Student: The target is the gliding motility lipoprotein GldH from Bacteroidota, possibly just one domain: MNCSIPLKRIFGISVIACSLFFFASCDPNNGYYQFYDVPNQGWSWDDSVLFVLSTEGKEEAIQTNDLNISVRIIDGQYAYQNLVLLFSGDVEKDTLKMPLQDSKGQWLGKCNAGVCEITMKLTSLNPALYDEDTLVVQQWSRDASLQGVLSLGLFTSK

The starting minibinder is: QEEEEEEEEEIREMLENLMRKLIEDDNFEDYNPKNAGKKKKVTKEDNEEFAEKRLEHFEKQLQ

Computed backbone of the complex, before any changes:
């Protein structure tokens, strides 16, 4: 075994195997990845997005990794510079103000064809929320039907 | 019975504290300059009205 270089070959085999299992297993981040579309006509105050954090057979996935939030936004429809969310567990609740634009109105993520994707780490949430079985996420803007949000996702980073 | 009312009051107090934290943030819900049209800057009165309406709606959802 070559101590200096053979890791490339083992690494390459692992990548190929991960590609096959990635498509079949749907486990791209060694833990948690859930992504949901928001209703086409707007995200109502009455609507919730549910993230199931407890998964059968993967007891350790979420409690040991940092979560990230990602959102996809329609440039021409979204009225605000921030996205404000309420996260709810059984007992604990917390709000998140997710910056989407800088003060000059420039998007903080990458945009393609009028759709912008912004991602941030969830380091500011109450850590007790990560111990919940399910997180309920509601939009917390002054619009009873919030326009321009296409999708919302939570995922762990390496 | 008294425990249930105490739990509801604790949830209400938590939400009121979270909302107060949000609306005291100067730019918590500033408009995107490209999409805002001719809307005025959000005032403190606008935020207080939002806080009242949003919490009232949330409490109705709990029923």
């Amino acid at each position: 075994m070559n101590c200096s270089i053979p890791l490339k070959r083992i690494f390459g085999i692992s990548v190929i195997a991960c590609s096959l299992f990635f498509f079949a297993s749907c486990d791209p981040n060694n833990g948690y990845y859930q992504f949901y579309d928001v209703p086409n006509q707007g995200w109502s105050w009455d609507d919730s997005v549910l993230f199931v954090l407890s998964t059968e057979g993967k007891e350790e996935a979420i409690q040991t990794n940092d979560l990230n939030i990602s959102v996809r936004i329609i440039d021409g429809q979204y009225a605000y510079q921030n996205l404000v969310l309420l996260f709810s567990g059984d007992v604990e609740k917390d709000t998140l103000k997710m910056p989407l634009q800088d003060s000059k109105g420039q998007w903080l993520g990458k945009c393609n064809a009028g759709v912008c994707e912004i991602t941030m780490k969830l380091t500011s949430l109450n850590p007790a929320l990560y111990d919940e079985d399910t997180l309920v996420v509601q939009q917390w803007s002054r619009d009873a039907s919030l326009q321009g949000v296409l999708s919302l996702g939570l995922f762990t980073s390496k | 019975q008294e425990e249930e009312e105490e739990e509801e009051e604790e949830i209400r107090e938590m939400l009121e504290n979270l909302m107060r934290k949000l609306i005291e943030d100067d730019n918590f819900e500033d408009y995107n300059p490209k999409n805002a049209g001719k809307k005025k800057k959000v005032t403190k009165e606008d935020n207080e009205e939002f806080a009242e309406k949003r919490l009232e709606h949330f409490e109705k959802q709990l029923q």

How does it sit?

Tutor: Its first helix lays Leu15, Leu18 and Leu22 against target strands, and Met19 against target Trp140. A long loop follows the target's backbone from Tyr78 to Asn82, and the second helix covers target Trp45, Trp140 and Arg142. All structures and outcomes here are computed predictions, not measurements.

Student: What happens to the binder with glycine in place of Glu29 and valine in place of both Asn32 and Asn35?

Tutor: Computed binding hardly moves, so the starting design remains the running best. The loop gives up a salt bridge to target Arg142 and hydrogen bonds to the backbone of target Tyr78. Val32 adds contact with target Trp107, which may compensate.

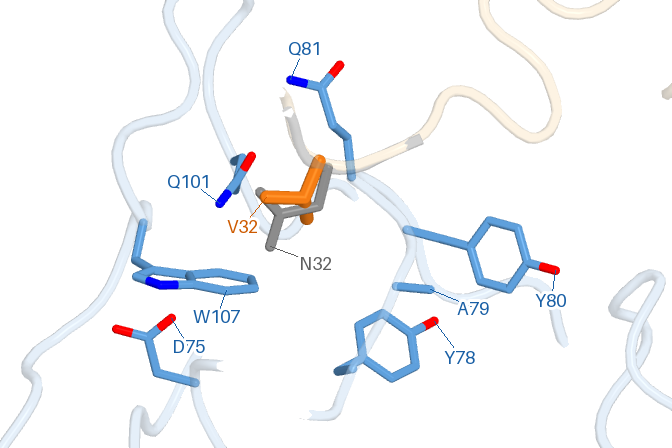
Valine in place of Asn32 near target Ala79, Tyr80 and Trp107, with the old side chain gray, the new orange and the target blue. The close-ups each come from a single predicted structure, whose polar contacts are dashed; the text goes by what most predictions agree on, which may be fewer bonds.

Student: And arginine in place of Glu10, with glutamine in place of His57?

Tutor: The prediction is essentially level, and neither is kept. Arg10 reaches the backbone of target Val91, while Gln57 reproduces histidine's packing on target Trp45 and hydrogen bond to Asp46.

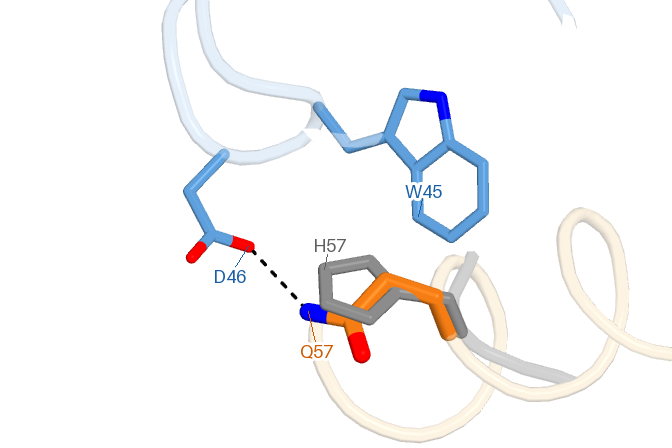
Glutamine in place of His57, beside target Trp45 and Asp46.

Student: What about tryptophan in place of Glu29 and glutamine in place of Asp30?

Tutor: This mutant comes out behind in the prediction. Gln30 preserves the backbone pairing with target Gln81. Trp29 touches more of the target but cannot form the Arg142 salt bridge, and binder Phe28 loses its bond to target Asn82, so the bulk may disturb the loop.

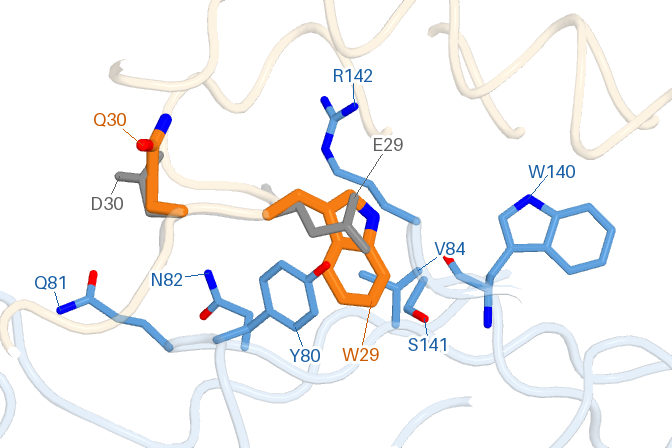
Tryptophan in place of Glu29 and glutamine in place of Asp30, near target Tyr80, Gln81 and Arg142.

Student: Suppose we put asparagine in place of Asp30, proline in place of Tyr31 and tryptophan in place of Phe50?

Tutor: The modelled interface improves, making this the running best. Trp50 retains phenylalanine's contacts, reaches target Trp45 and donates a hydrogen bond to the Ser141 backbone, which phenylalanine cannot do. Asn30 adds packing on target Gln81, while Pro31 only grazes the surface. Tryptophan is a plausible contributor, though it isn't tested alone.

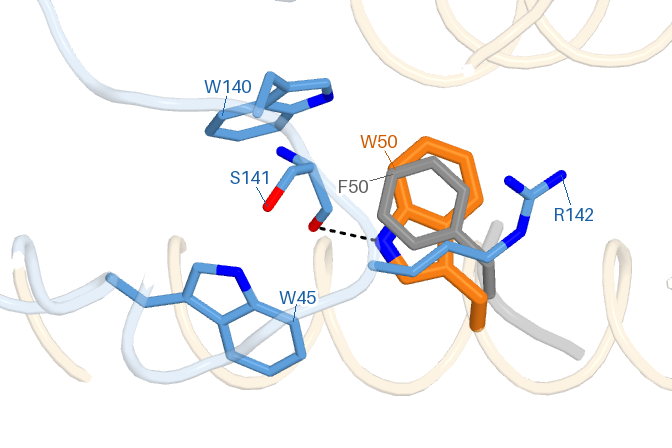
Tryptophan in place of Phe50, among target Trp45, Trp140, Ser141 and Arg142.

Student: How about tyrosine in place of Glu29, aspartate in place of Val42 and isoleucine in place of Trp50?

Tutor: Computed binding goes down sharply. Asp42 gains a salt bridge to target Arg142, but Tyr29 loses one, along with hydrogen bonds. Ile50 touches only Arg142, apparently too small to reach the target's two tryptophans.

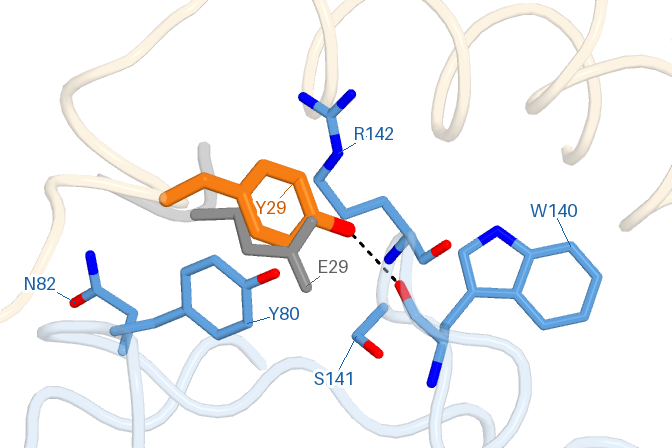
Tyrosine in place of Glu29, near target Tyr80, Ser141 and Arg142.

Student: Isoleucine in place of Leu18, and leucine in place of Asn32?

Tutor: The predicted effect is strongly negative. Ile18, branched nearer its backbone, keeps target Thr95 but lets go of Lys93 and Asp94. Leu32 loses target Gln101 and the bond to Tyr78. Valine forfeits that bond too in a mutant that holds level, so its loss seems an incomplete explanation.

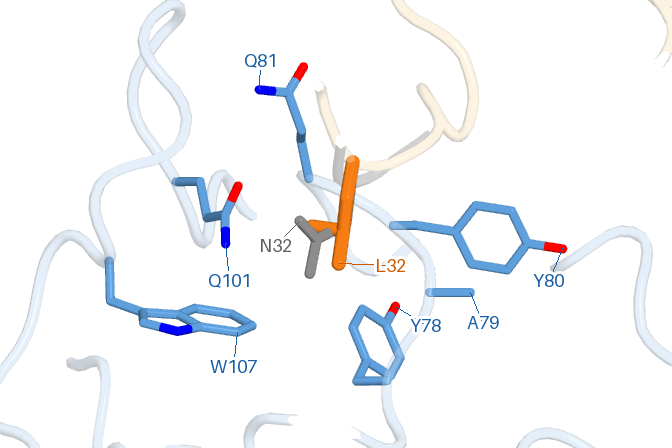
Leucine in place of Asn32, near target Tyr78, Ala79, Tyr80 and Gln101.

Student: What does aspartate in place of Asn27 do, alongside serine in place of Trp50?

Tutor: That mutant is less likely to bind, by the model. Asp27 adds a salt bridge to target Lys97, but little Ser50 abandons target Trp45, Trp140 and Ser141. The added charge pair probably cannot repay the lost packing.

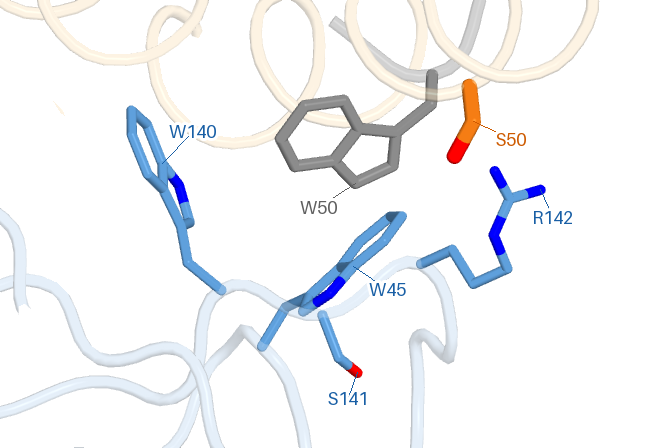
Serine in place of Trp50, with target Trp45, Trp140, Ser141 and Arg142.

Student: And tyrosine in place of Asn35, with arginine in place of Phe58?

Tutor: The modelled interface deteriorates badly. Tyr35 drops asparagine's bonds to the target backbone at Asp75 and Tyr78. Arg58 trades aromatic packing on target Gln138 and Trp140 for a spot near Lys93, where two positive charges likely repel.

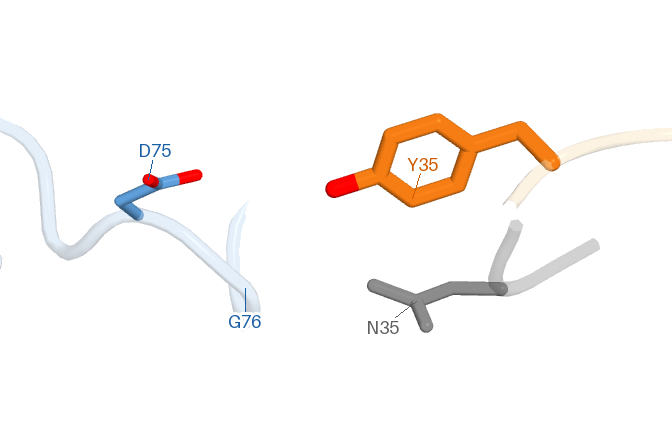
Tyrosine in place of Asn35 near target Asp75 and Gly76, with the old binder overlaid on the new pose.

Student: What if there is glutamate in place of both Leu22 and Asp25?

Tutor: It falls far behind in the prediction. Glu22 gains hydrogen bonds to target Thr95 and Trp140, but brings a charge against greasy Val84, where shedding water is probably costly. The longer Glu25 loses the salt bridge to target Lys97.

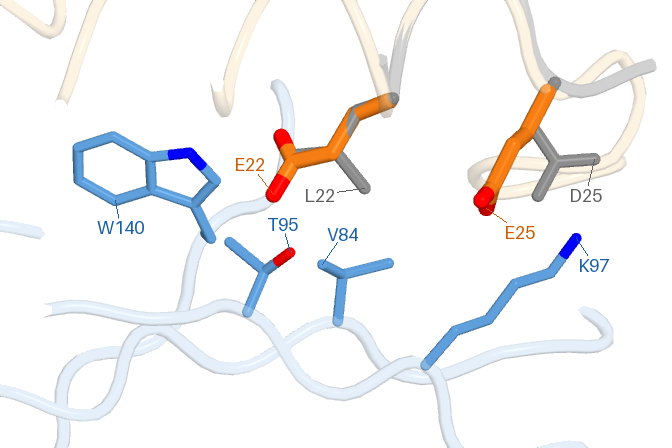
Glutamate in place of Leu22 and Asp25, near target Val84, Thr95, Lys97 and Trp140.

Student: Leucine in place of Pro31, aspartate in place of Asn35 and alanine in place of Val42?

Tutor: The predicted effect is negative. Leu31 now rests on target Tyr80, but Ala42 scarcely reaches Arg142. Asp35, lacking asparagine's hydrogen bond donor, comes away from the target, and binder Asn32 loses packing too, suggesting a looser loop.

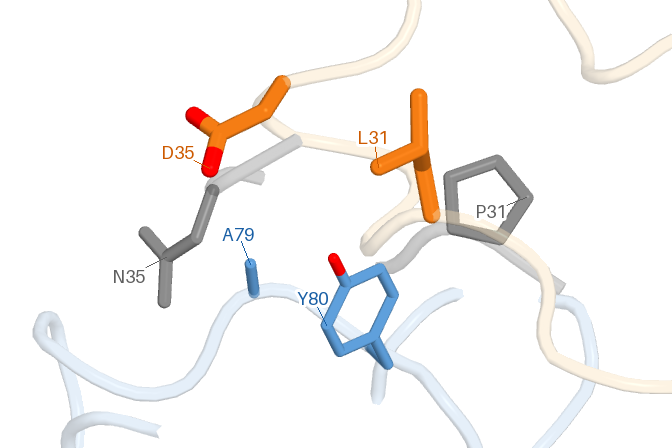
Aspartate in place of Asn35 and leucine in place of Pro31 near target Ala79 and Tyr80, with the old binder overlaid on the new pose.

Student: How does asparagine in place of Pro31 fare with tryptophan in place of Gln61?

Tutor: Computed binding goes down. Position 31 still only brushes the target. Trp61 lies against target Val136 and Gln138 but sacrifices hydrogen bonds to Asp46 and Gln138, which may matter more at this polar spot.

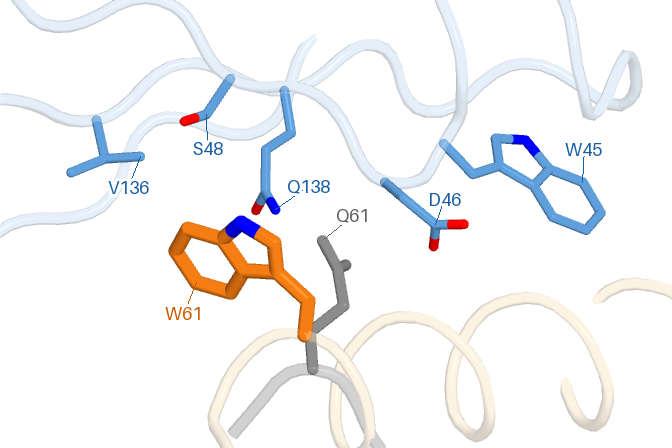
Tryptophan in place of Gln61, near target Asp46, Val136 and Gln138.

Student: And lysine in place of Met14, with phenylalanine in place of Leu15?

Tutor: By the model, this mutant is much less likely to bind. Lys14 pairs with target Glu92 and Phe15 reaches Trp140, but both leave target Lys93. Its long hydrocarbon stem seems a useful surface for the original methionine and leucine.

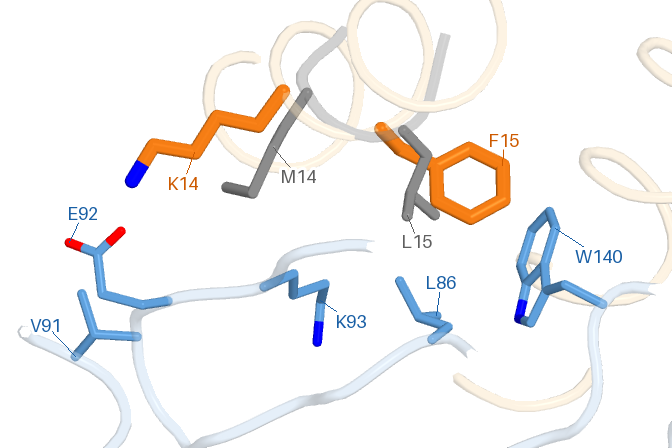
Lysine in place of Met14 and phenylalanine in place of Leu15, near target Leu86, Glu92, Lys93 and Trp140.

Student: What about asparagine in place of Met19 and serine in place of Asn32?

Tutor: The predicted effect is positive, and both join the running best. Asn19 swaps packing on target Trp140 for a hydrogen bond to it. Ser32 gives up target Tyr78, keeps the backbone pairing with Ala79 and bonds to Gln101. Compact polar groups seem to fit, though their shares cannot be separated.

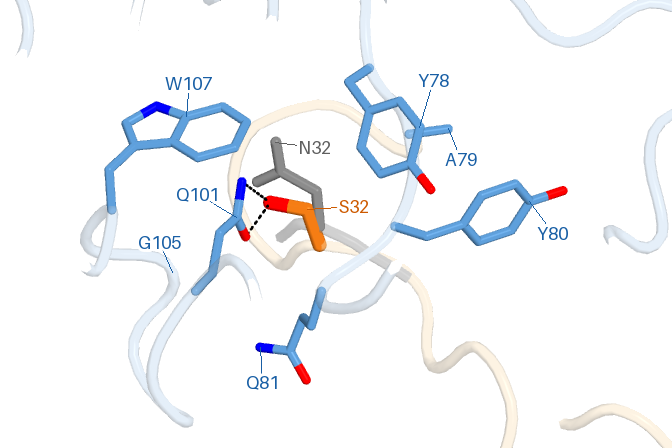
Serine in place of Asn32, near target Ala79, Tyr80 and Gln101.

Student: Tryptophan in place of Glu29, this time with threonine in place of Pro33?

Tutor: The modelled interface deteriorates. Trp29 keeps some packing but loses glutamate's salt bridge and its hydrogen bonds to target Asn82, Ser141 and Arg142. Thr33 bonds to the backbone of target Lys104, at the expense of proline's fit against Gln81 and Gly105.

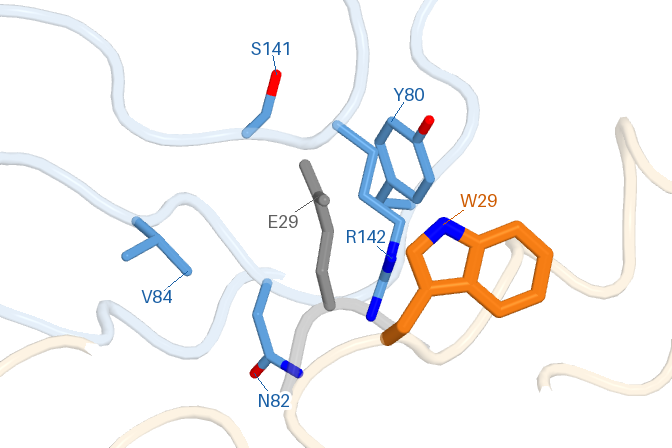
Tryptophan in place of Glu29, near target Tyr80, Asn82 and Arg142.

Student: And phenylalanine in place of Leu15, with glutamate in place of Asn19?

Tutor: Computed binding drops steeply. Both touch target Trp140, and Glu19 keeps the hydrogen bond, yet binder Ile11 slips off target Lys93 and Leu18 off Asp94 and Thr95. The larger side chains may be displacing the helix.

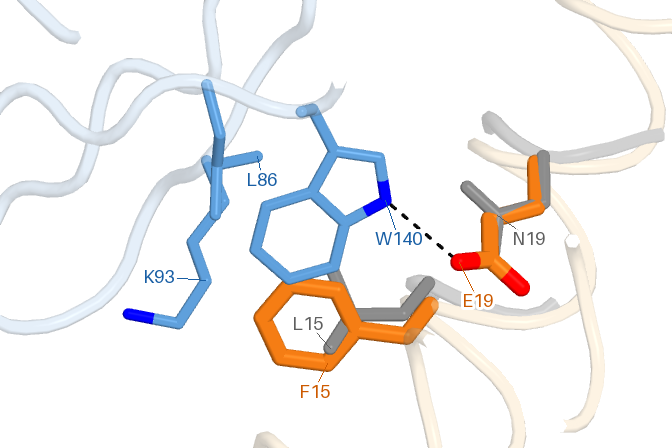
Phenylalanine in place of Leu15 and glutamate in place of Asn19, near target Leu86, Lys93 and Trp140.

Student: What about leucine in place of Glu29 and proline in place of Val42?

Tutor: This comes out ahead in the prediction and becomes the running best. Leu29 loses the salt bridge but adds packing on target Val84 and, unlike the aromatics, preserves backbone bonds to Asn82 and Arg142. Pro42 rests on Arg142 as valine does, perhaps also stiffening the loop.

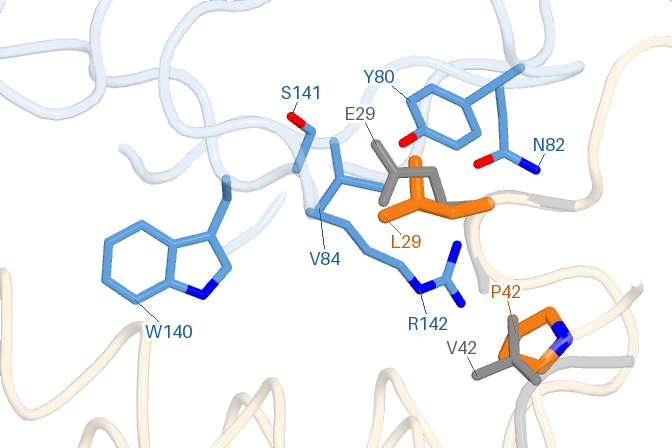
Leucine in place of Glu29 and proline in place of Val42, near target Tyr80, Val84 and Arg142.

Student: Which design is best overall?

Tutor: That one, with a confidently modelled interface far ahead of the start. It carries Asn19, Leu29, Asn30, Pro31, Ser32, Pro42 and Trp50: QEEEEEEEEEIREMLENLNRKLIEDDNFLNPSPKNAGKKKKPTKEDNEEWAEKRLEHFEKQLQ

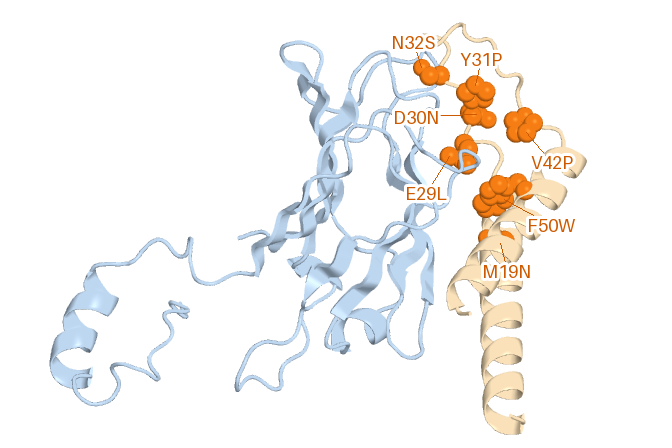
The final complex, target pale blue and binder pale orange, with side chains that differ from the start as orange spheres.

Student: So what does this target want?

Tutor: Allowing that the mutations come in groups, the predictions favor leucines at binder positions 15, 18 and 22 against the target's strands, with Asn19 bonding to target Trp140 and Asp25 pairing with Lys97. The loop should preserve its backbone bonds to target Ala79, Gln81 and Asn82, with leucine at 29, small polar serine at 32 and proline at 33 and 42. The second helix does best with aromatic Trp50 and Phe58 around target Trp140, and polar Gln61.

They disfavor aromatics at 15 and 29, smaller side chains at 50, and charges at 22 or 58. An extra salt bridge rarely seems worth disturbing the packing around it.